The target is the bacterial large ribosomal subunit protein bL21.

Target sequence: MKATIRTQGRQFTVTEGDVLKVNSFPGTEAGDSVDLNEVLMVGEGADVRFGTPLVEGASVKATILENKKDKKVIVFKKKRRQGYKRRRGHRQHLSVIKIESISA

Starting antibody Fv, numbered sequentially along each chain: VH: DVQLVESGGGLVQPGGSRKLSCSASGFTLRSYWMHWVRQAPEKGLEWVAYIRKKTNIRYYADTVKGRFTISRDDPKNTLFLQMTSLRSEDTAMYYCVRQEITEFTDGFDFWGQGTTLTVSS VL: DIVMTQATSSVPVTPGESVSISCRSSKSLLSPLGLNFLYWFLQRPGQSPQLLIYRGSKRFSGVPDRFSGSGSGTAFTLTISRLEAEDVGVYYCMQNLLSPYTFGAGTKLELK

Structure prediction before any mutation:
Amino acid sequence: MKATIRTQGRQFTVTEGDVLKVNSFPGTEAGDSVDLNEVLMVGEGADVRFGTPLVEGASVKATILENKKDKKVIVFKKKRRQGYKRRRGHRQHLSVIKIESISA
Amino acid sequence: DVQLVESGGGLVQPGGSRKLSCSASGFTLRSYWMHWVRQAPEKGLEWVAYIRKKTNIRYYADTVKGRFTISRDDPKNTLFLQMTSLRSEDTAMYYCVRQEITEFTDGFDFWGQGTTLTVSS
Amino acid sequence: DIVMTQATSSVPVTPGESVSISCRSSKSLLSPLGLNFLYWFLQRPGQSPQLLIYRGSKRFSGVPDRFSGSGSGTAFTLTISRLEAEDVGVYYCMQNLLSPYTFGAGTKLELK
Repeated sequence: MKATIRTQGRQFTVTEGDVLKVNSFPGTEAGDSVDLNEVLMVGEGADVRFGTPLVEGASVKATILENKKDKKVIVFKKKRRQGYKRRRGHRQHLSVIKIESISA
Repeated sequence: DVQLVESGGGLVQPGGSRKLSCSASGFTLRSYWMHWVRQAPEKGLEWVAYIRKKTNIRYYADTVKGRFTISRDDPKNTLFLQMTSLRSEDTAMYYCVRQEITEFTDGFDFWGQGTTLTVSS
Repeated sequence: DIVMTQATSSVPVTPGESVSISCRSSKSLLSPLGLNFLYWFLQRPGQSPQLLIYRGSKRFSGVPDRFSGSGSGTAFTLTISRLEAEDVGVYYCMQNLLSPYTFGAGTKLELK
């Protein structure tokens, strides 16, 4: 069974057992369960149900495997020819989640 | 020290009921995924059920679904397995099992010593 | 359900030798992020099972380095180098990618 979910500002089409990197779930730790409440579509082929905008009675549950910061990304800004360079690090806060169940 | 102690096994007639208990010490049971795993000679190790940490989300093997209920008493730090409509195939050693999930480790890291259930006429 | 197959039920062994135990799954246990949801346990005679290897290849805390896990996807191997007498018992593989969690039937190591 597949589901399209909207979580942490992004959409994903998932099946049970999928492991994803998503924007972090604040206040969670490894092993915590999270509900992915915004289910936009569930099913496959002829048995697909689309939400208006959410599918009523659909539920997707996931487990937090890890909360982490991504690699530093170095951002350079160049100003005109005299070559001012400014270096700064940027890190994204991510959760690695496993899709445990899709109920419709 | 972490300790899991199962109890409540013994001899039961087919169709009977039994409640297994698992007392946990050295950790807070609610903070871990908790499992029952059983072992019969014919089947080896068979996963039975879990209850997820911090929640009452439960899952059961098809062989026990509708007959067994896993539960947790947080104040008493005790895990239970309520069994009904017992069959001879339920004869096994029943283990209480902790699952730790962290960034650095994952798995069934602590097993009790087990309690034996025998379902026989 | 994911079927876990340990084709060999028993292996006679001698201390000091190296031994490999195989496990196969009916579905890939490898995630797109490189995680394998595969675990190895040892059950010594008269004891409860104990965790040896998690996520296919990582040794659990306190497990001697003569135990190593390898493989990925659908095929996994536990290797014991310089086997010691205390390593006898039954070895189980398990998956937890999908519920219900499932075990292989076990491979028994026993002294010749």

All structures and binding effects here are model predictions, and experiments might show something different.

## Variant 1: heavy 52, light 96 and 97

We change heavy arginine 52 to histidine, light asparagine 96 to threonine and light leucine 97 to threonine. Heavy Arg52 lies against target Glu100. Both light residues hydrogen-bond through their backbones to target Lys98, and light Leu97 also touches target Gly17.

The thing to know about this combination is that it greatly weakens the predicted interaction. Heavy His52 bonds to target Ser33, and the backbone bonds survive, but the contacts with target Glu100 and Gly17 disappear. Either loss could contribute. The starting design remains the parent sequence, which is replaced only when a variant improves on it.

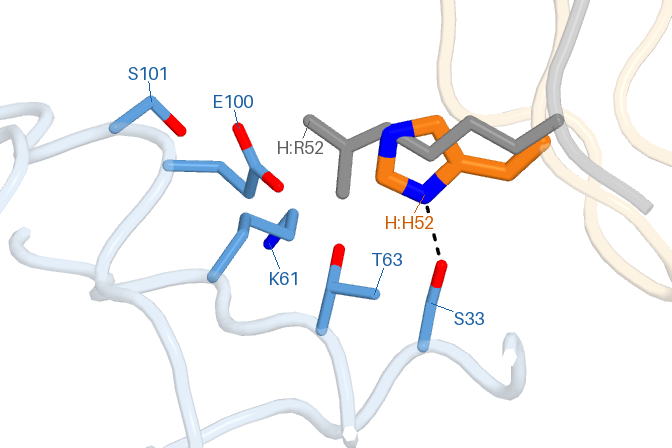
Heavy arginine 52 to histidine near target Ser33 and Glu100, with the old side chain gray, the new one orange and target residues blue. Each close-up shows one of several predicted models, with close polar atoms joined by dashes; the text goes by what most predictions agree on, which may be fewer bonds.

## Variant 2: heavy 99

The edit is heavy glutamine 99 to histidine, at a CDR-H3 position without lasting target contact.

Predicted affinity for the target: about the same, so the parent sequence stays. Histidine makes no steady contact either, which probably explains the indifference.

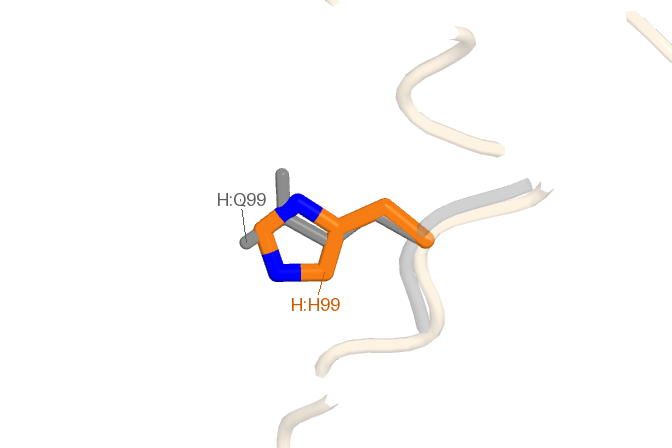
Heavy glutamine 99 to histidine, with no target residue close enough to draw.

## Variant 3: heavy 53

We change heavy lysine 53 to asparagine in CDR-H2. The lysine forms salt bridges with target Glu29 and Asp32, hydrogen-bonds to the target's Ala30 backbone, and rests against its Gly31 and Asp32.

Relative to the parent sequence, this edit is predicted to strongly disfavor complex formation. No reliable binding pose emerges. Asparagine is short and neutral, so the likely cost is a positive charge that can reach both acids.

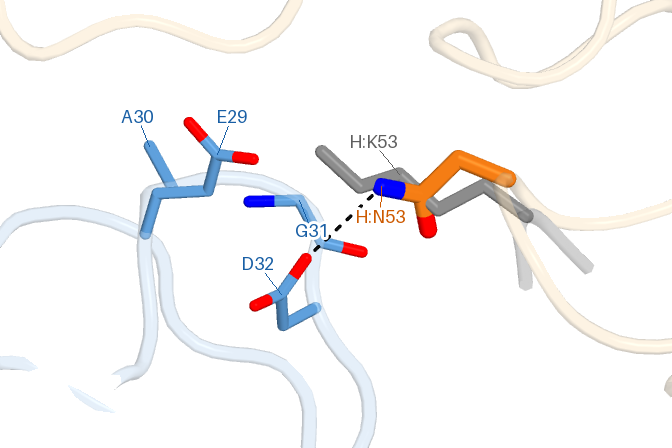
Heavy lysine 53 to asparagine beside target Glu29, Ala30, Gly31 and Asp32.

## Variant 4: heavy 33

In CDR-H1, we change heavy tryptophan 33 to glutamate. The tryptophan hydrogen-bonds to the backbone of target Gly31 and lies against target Thr63.

The point about this edit is that it greatly weakens the modelled interaction. Glutamate only grazes target Gly31. Heavy Arg52 shifts from target Glu100 toward target Gly31, Ser33 and Thr63, and heavy Lys54 loses its packing against target Asp32. Glutamate lacks both the indole's hydrogen-bond donor and its broad face, and the rearrangement apparently cannot compensate.

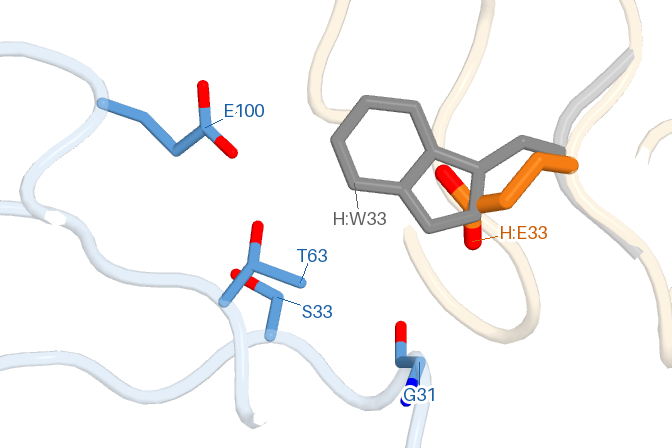
Heavy tryptophan 33 to glutamate near target Gly31 and Thr63.

## Variant 5: heavy 52 and 102, light 96

This variant changes heavy arginine 52 to glycine, heavy threonine 102 to valine and light asparagine 96 to histidine. The arginine touches target Glu100, the threonine brushes target Ala30 and Leu65, and the asparagine's backbone bonds to target Lys98.

Computed affinity: much worse. The antibody has no dependable placement on the target. Glycine may loosen CDR-H2, but we cannot separate the three edits.

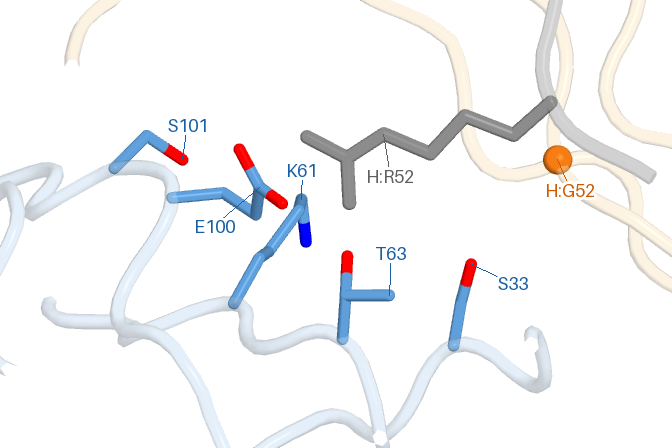
Heavy arginine 52 to glycine near target Ser33, Thr63 and Glu100.

## Variant 6: light 31, 32 and 35

Within CDR-L1, we change light serine 31 to glycine, proline 32 to tyrosine and leucine 35 to arginine. The serine sits against target Val19. The other two skim that valine, and the leucine also skims target Leu65.

Compared with the parent sequence, these edits seem to disfavor the modelled complex. Light Tyr32 now meets target Val19 and light Arg35 meets target Leu65. However, light Gly31 hardly reaches the valine, and light Leu33 loses its packing there. The new contacts may be worth less than those they displace.

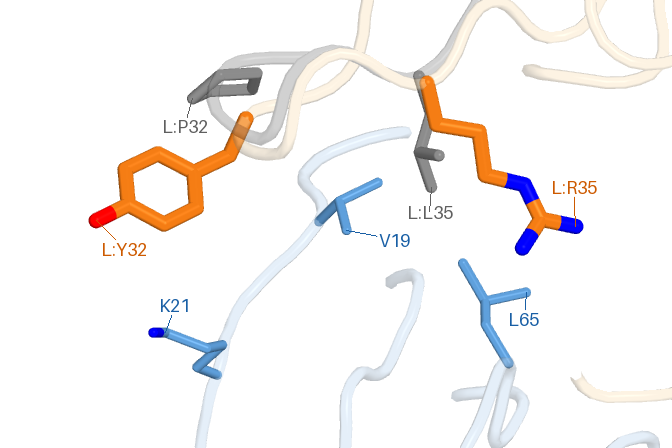
Light proline 32 to tyrosine and leucine 35 to arginine near target Val19, Lys21 and Leu65.

## Variant 7: heavy 52 and 54, light 97

We change heavy arginine 52 to phenylalanine, heavy lysine 54 to aspartate and light leucine 97 to tryptophan. The arginine contacts target Glu100, the lysine pairs with target Glu29 and Asp32, and the leucine engages target Gly17 and Lys98.

What matters about this set is that it sharply weakens the predicted interaction. There is no trustworthy pose to inspect. An aspartate facing two target acids plausibly causes repulsion, although either new aromatic ring could also interfere.

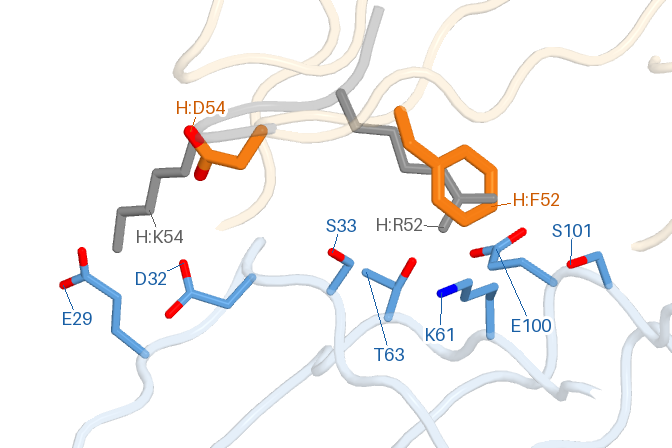
Heavy arginine 52 to phenylalanine and lysine 54 to aspartate near target Glu29, Asp32 and Glu100.

## Variant 8: heavy 101

The edit is heavy isoleucine 101 to valine, where CDR-H3 rests on target Ala30 and Gly31.

Expected affinity: worse. Valine touches the same residues, so the contacts alone do not explain the drop. With one carbon fewer, it may fit less snugly against this target loop.

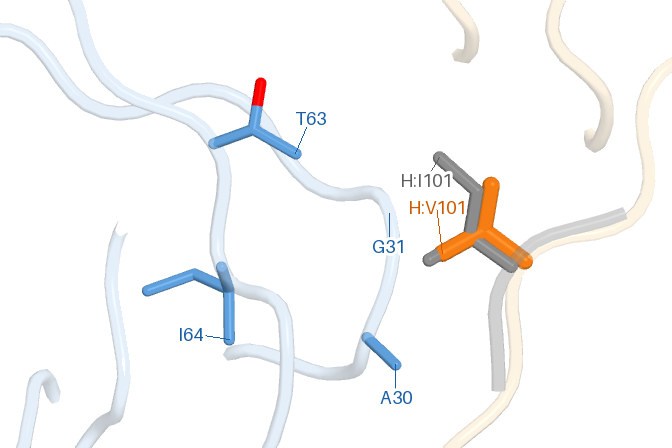
Heavy isoleucine 101 to valine beside target Ala30 and Gly31.

## Variant 9: heavy 52 and 102, light 31

Here we change heavy arginine 52 to phenylalanine, heavy threonine 102 to histidine and light serine 31 to glycine. The arginine meets target Glu100, the threonine grazes target Ala30 and Leu65, and the serine meets target Val19.

Relative to the parent sequence, the combination is computed to strongly disfavor binding. Its pose is too uncertain to assign contacts. Both variants carrying heavy Phe52 fare badly, which casts suspicion on the rigid ring, but neither isolates it.

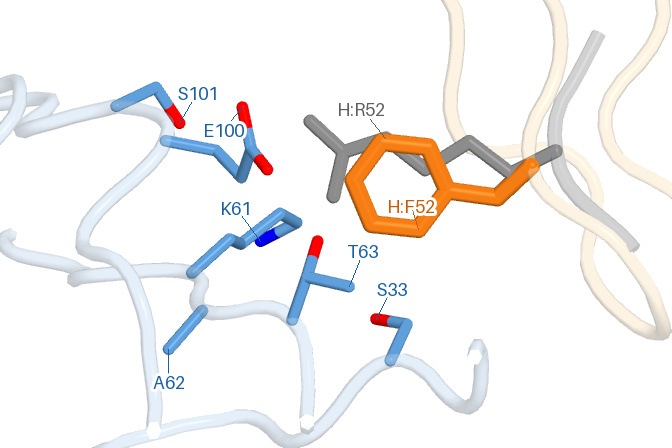
Heavy arginine 52 to phenylalanine near target Ser33, Thr63 and Glu100.

## Variant 10: light 36

We change light asparagine 36 to glutamine, lengthening a CDR-L1 side chain that has no persistent target contact.

The thing to know about this edit is that it strengthens the predicted interaction, and it enters the parent sequence. Glutamine makes no steady contact either. Elsewhere, heavy Glu103 comes close to the like charge of target Glu66, which should hardly help. The contacts leave the gain unexplained, though an effect on loop shape is possible.

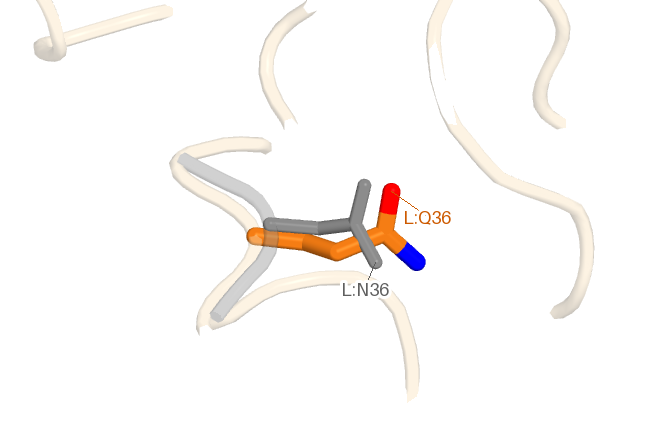
Light asparagine 36 to glutamine, with no target residue near enough to show.

## Variant 11: heavy 103

In CDR-H3, we change heavy glutamate 103 to aspartate. The glutamate lies against target Glu66, putting two negative charges close together.

Predicted affinity: roughly maintained, and the parent sequence keeps glutamate. Aspartate still touches target Glu66, avoids the close approach of charges and hydrogen-bonds to the backbone of target Asn67. These apparently useful changes bring no clear benefit.

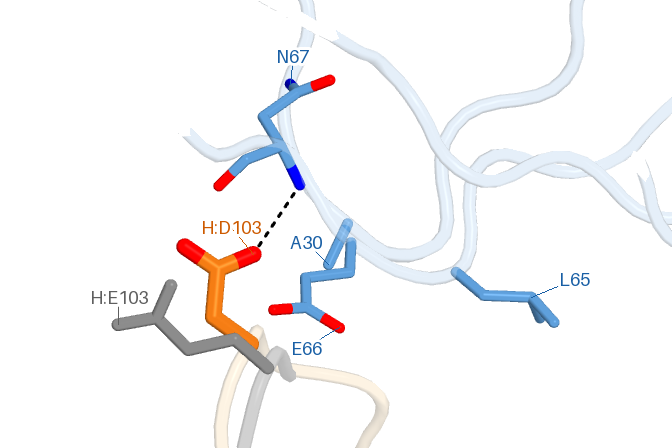
Heavy glutamate 103 to aspartate beside target Glu66 and Asn67.

## Variant 12: heavy 52, 53 and 103

We change heavy arginine 52 to glutamine, lysine 53 to arginine and glutamate 103 to aspartate. The old residues contact, respectively, target Glu100, the target stretch from Glu29 to Asp32, and target Glu66.

Against the parent sequence, this set is predicted to disfavor complex formation. Heavy Arg53 keeps both salt bridges, but neither it nor heavy Lys54 retains packing against target Asp32. Heavy Gln52 only brushes target Ser33, and heavy Asp103 disengages while heavy Phe104 meets target Glu66. The bulkier arginine may disturb the fit, although its share is unknown.

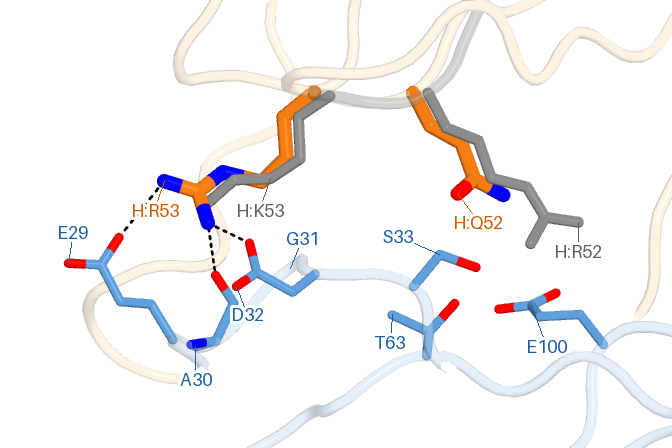
Heavy lysine 53 to arginine and arginine 52 to glutamine near target Glu29, Asp32 and Ser33.

## Variant 13: heavy 52 and 101, light 37

The edits are heavy arginine 52 to lysine, heavy isoleucine 101 to leucine and light phenylalanine 37 to tyrosine. The arginine touches target Glu100, the isoleucine target Ala30 and Gly31, and the phenylalanine target Val19, Leu65 and Lys98.

Notice that together they greatly weaken the modelled interaction. No convincing pose is found. Each edit is chemically conservative, but altered branching or an added hydroxyl may be enough to spoil close packing.

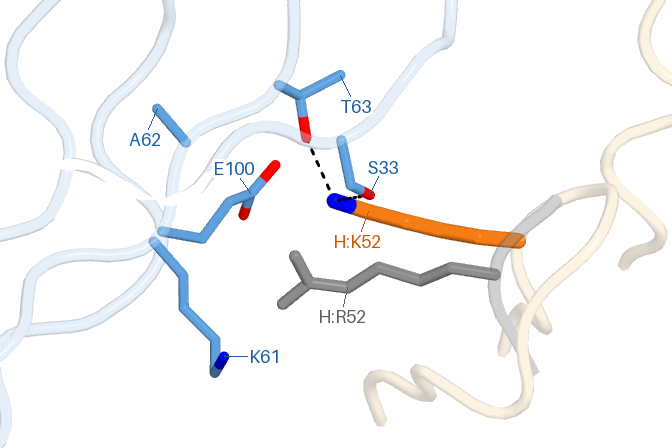
Heavy arginine 52 to lysine near target Ser33, Thr63 and Glu100.

## Variant 14: heavy 53, light 33 and 35

We change heavy lysine 53 to arginine, light leucine 33 to phenylalanine and light leucine 35 to arginine. The lysine bridges target Glu29 and Asp32. Light Leu33 rests on target Val19 and Lys21, while light Leu35 skims target Val19, Leu65 and Val96.

Computed affinity: essentially maintained, so the parent sequence stands. Heavy Arg53 keeps the salt bridge to target Asp32 but loses the other, and heavy Lys54 loses packing against that aspartate. Light Phe33 adds target Leu20, and light Arg35 settles against target Leu65. Light-chain gains may offset heavy-chain losses.

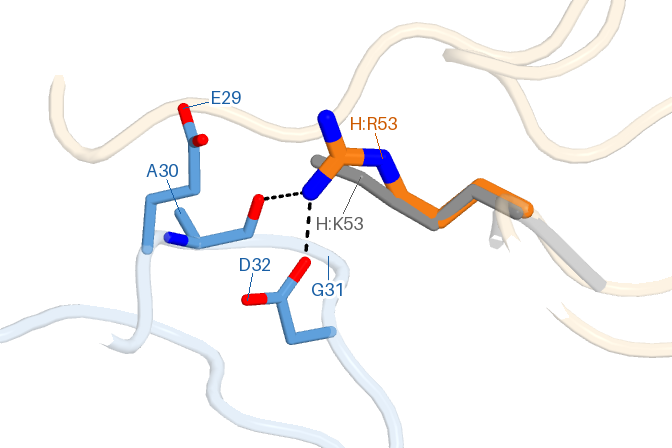
Heavy lysine 53 to arginine beside target Glu29, Ala30, Gly31 and Asp32.

## Variant 15: light 97

In CDR-L3, we change light leucine 97 to tyrosine. The leucine lies against target Gly17 and makes a backbone hydrogen bond to target Lys98.

Relative to the parent sequence, tyrosine seems to disfavor the predicted complex. It keeps both contacts and adds a hydrogen bond to the backbone of target Gly17, so the contacts do not account for the loss. Accommodating the ring or stripping water from its hydroxyl may cost more than the bond returns.

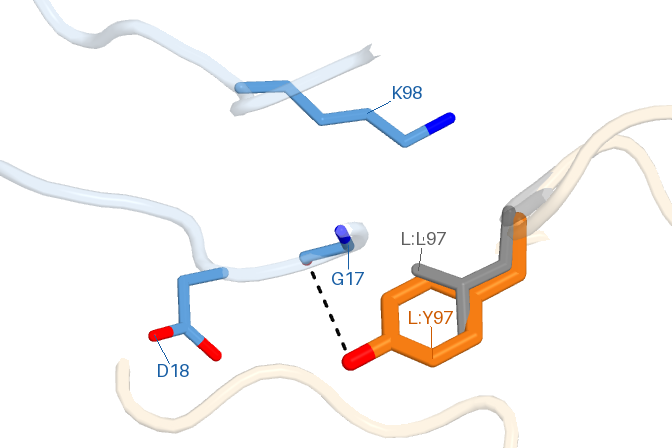
Light leucine 97 to tyrosine near target Gly17, Asp18 and Lys98.

## Variant 16: heavy 52, 58 and 103

We change heavy arginine 52 to glutamine, arginine 58 to isoleucine and glutamate 103 to aspartate. Heavy Arg52 touches target Glu100, heavy Arg58 in CDR-H2 has no lasting target contact, and heavy Glu103 sits against target Glu66.

The point about this combination is that it strengthens the predicted interaction, and all three edits join the parent sequence. Heavy Gln52 grazes target Ser33 and Thr63, heavy Ile58 makes no steady contact, and heavy Asp103 touches target Glu66 and bonds to the target's Asn67 backbone.

Aspartate alone is neutral in variant 11, and variant 12 shares two of these edits yet does worse. The difference could come from introducing heavy Ile58, retaining heavy Lys53, or both.

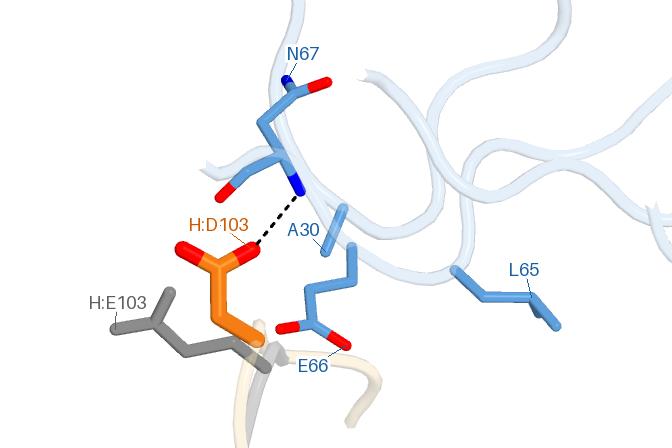
Heavy glutamate 103 to aspartate near target Leu65, Glu66 and Asn67.

## Variant 17: heavy 102, light 33 and 37

The edits are heavy threonine 102 to alanine, light leucine 33 to phenylalanine and light phenylalanine 37 to lysine. The threonine brushes target Ala30 and Leu65. Light Leu33 contacts target Val19, Lys21 and Val96, and light Phe37 contacts target Val19, Leu65 and Lys98.

Expected affinity: much worse, leaving the parent sequence unchanged. The variant cannot be placed reliably. Because light Phe33 is tolerated in variant 14, light Lys37 is a likelier suspect: it would put a charge on nonpolar surface beside target Lys98. No variant tests it alone.

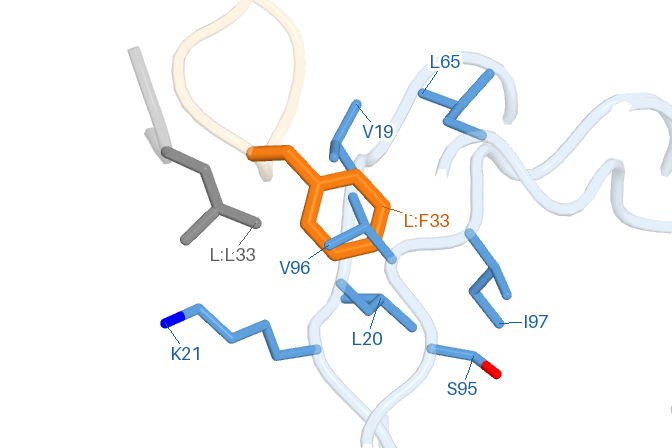
Light leucine 33 to phenylalanine, laid onto the earlier design's pose, near target Val19, Lys21 and Val96.

## The resulting design

The best design is variant 16, which is predicted to bind better than the start and has a confidently modelled interface. It carries light asparagine 36 to glutamine, together with heavy arginine 52 to glutamine, arginine 58 to isoleucine and glutamate 103 to aspartate.

Final sequence: VH: DVQLVESGGGLVQPGGSRKLSCSASGFTLRSYWMHWVRQAPEKGLEWVAYIQKKTNIIYYADTVKGRFTISRDDPKNTLFLQMTSLRSEDTAMYYCVRQEITDFTDGFDFWGQGTTLTVSS VL: DIVMTQATSSVPVTPGESVSISCRSSKSLLSPLGLQFLYWFLQRPGQSPQLLIYRGSKRFSGVPDRFSGSGSGTAFTLTISRLEAEDVGVYYCMQNLLSPYTFGAGTKLELK

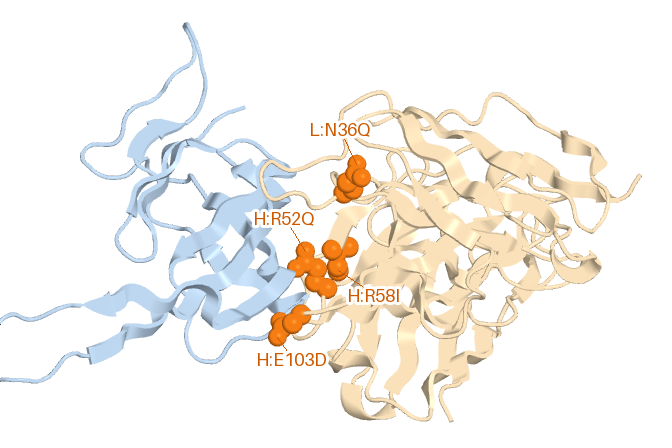
The whole final complex, with the target pale blue, the binder pale orange and side chains that differ from the start as orange spheres.

## What this target wants

On the heavy chain, the predictions favor long, positive side chains at 53 and 54, facing target Glu29 and Asp32. They also favor tryptophan at 33, bonding to the target's Gly31 backbone, and isoleucine at 101, against target Ala30 and Gly31. Single edits support heavy Lys53, Trp33 and Ile101 directly; the case for heavy Lys54 rests on contacts and a combined variant.

On the light chain, they favor nonpolar side chains at 33 and 37 over the target patch around Val19 and Leu65, with Ser31 alongside. Light Asn96 and Leu97 supply backbone bonds to target Lys98, and light Leu97 and Leu98 cover target Gly17 and Glu16.

The predictions discourage removing the positive charges, replacing the tryptophan with an acid, shortening heavy Ile101 or putting tyrosine at light 97. Charge at light 37 is probably also best avoided. Heavy 52 can accept glutamine, while its other replacements appear only in poorly performing combinations. The favored edits preserve the central contacts and lie around them: glutamine at light 36, and heavy Gln52, Ile58 and Asp103 taken together.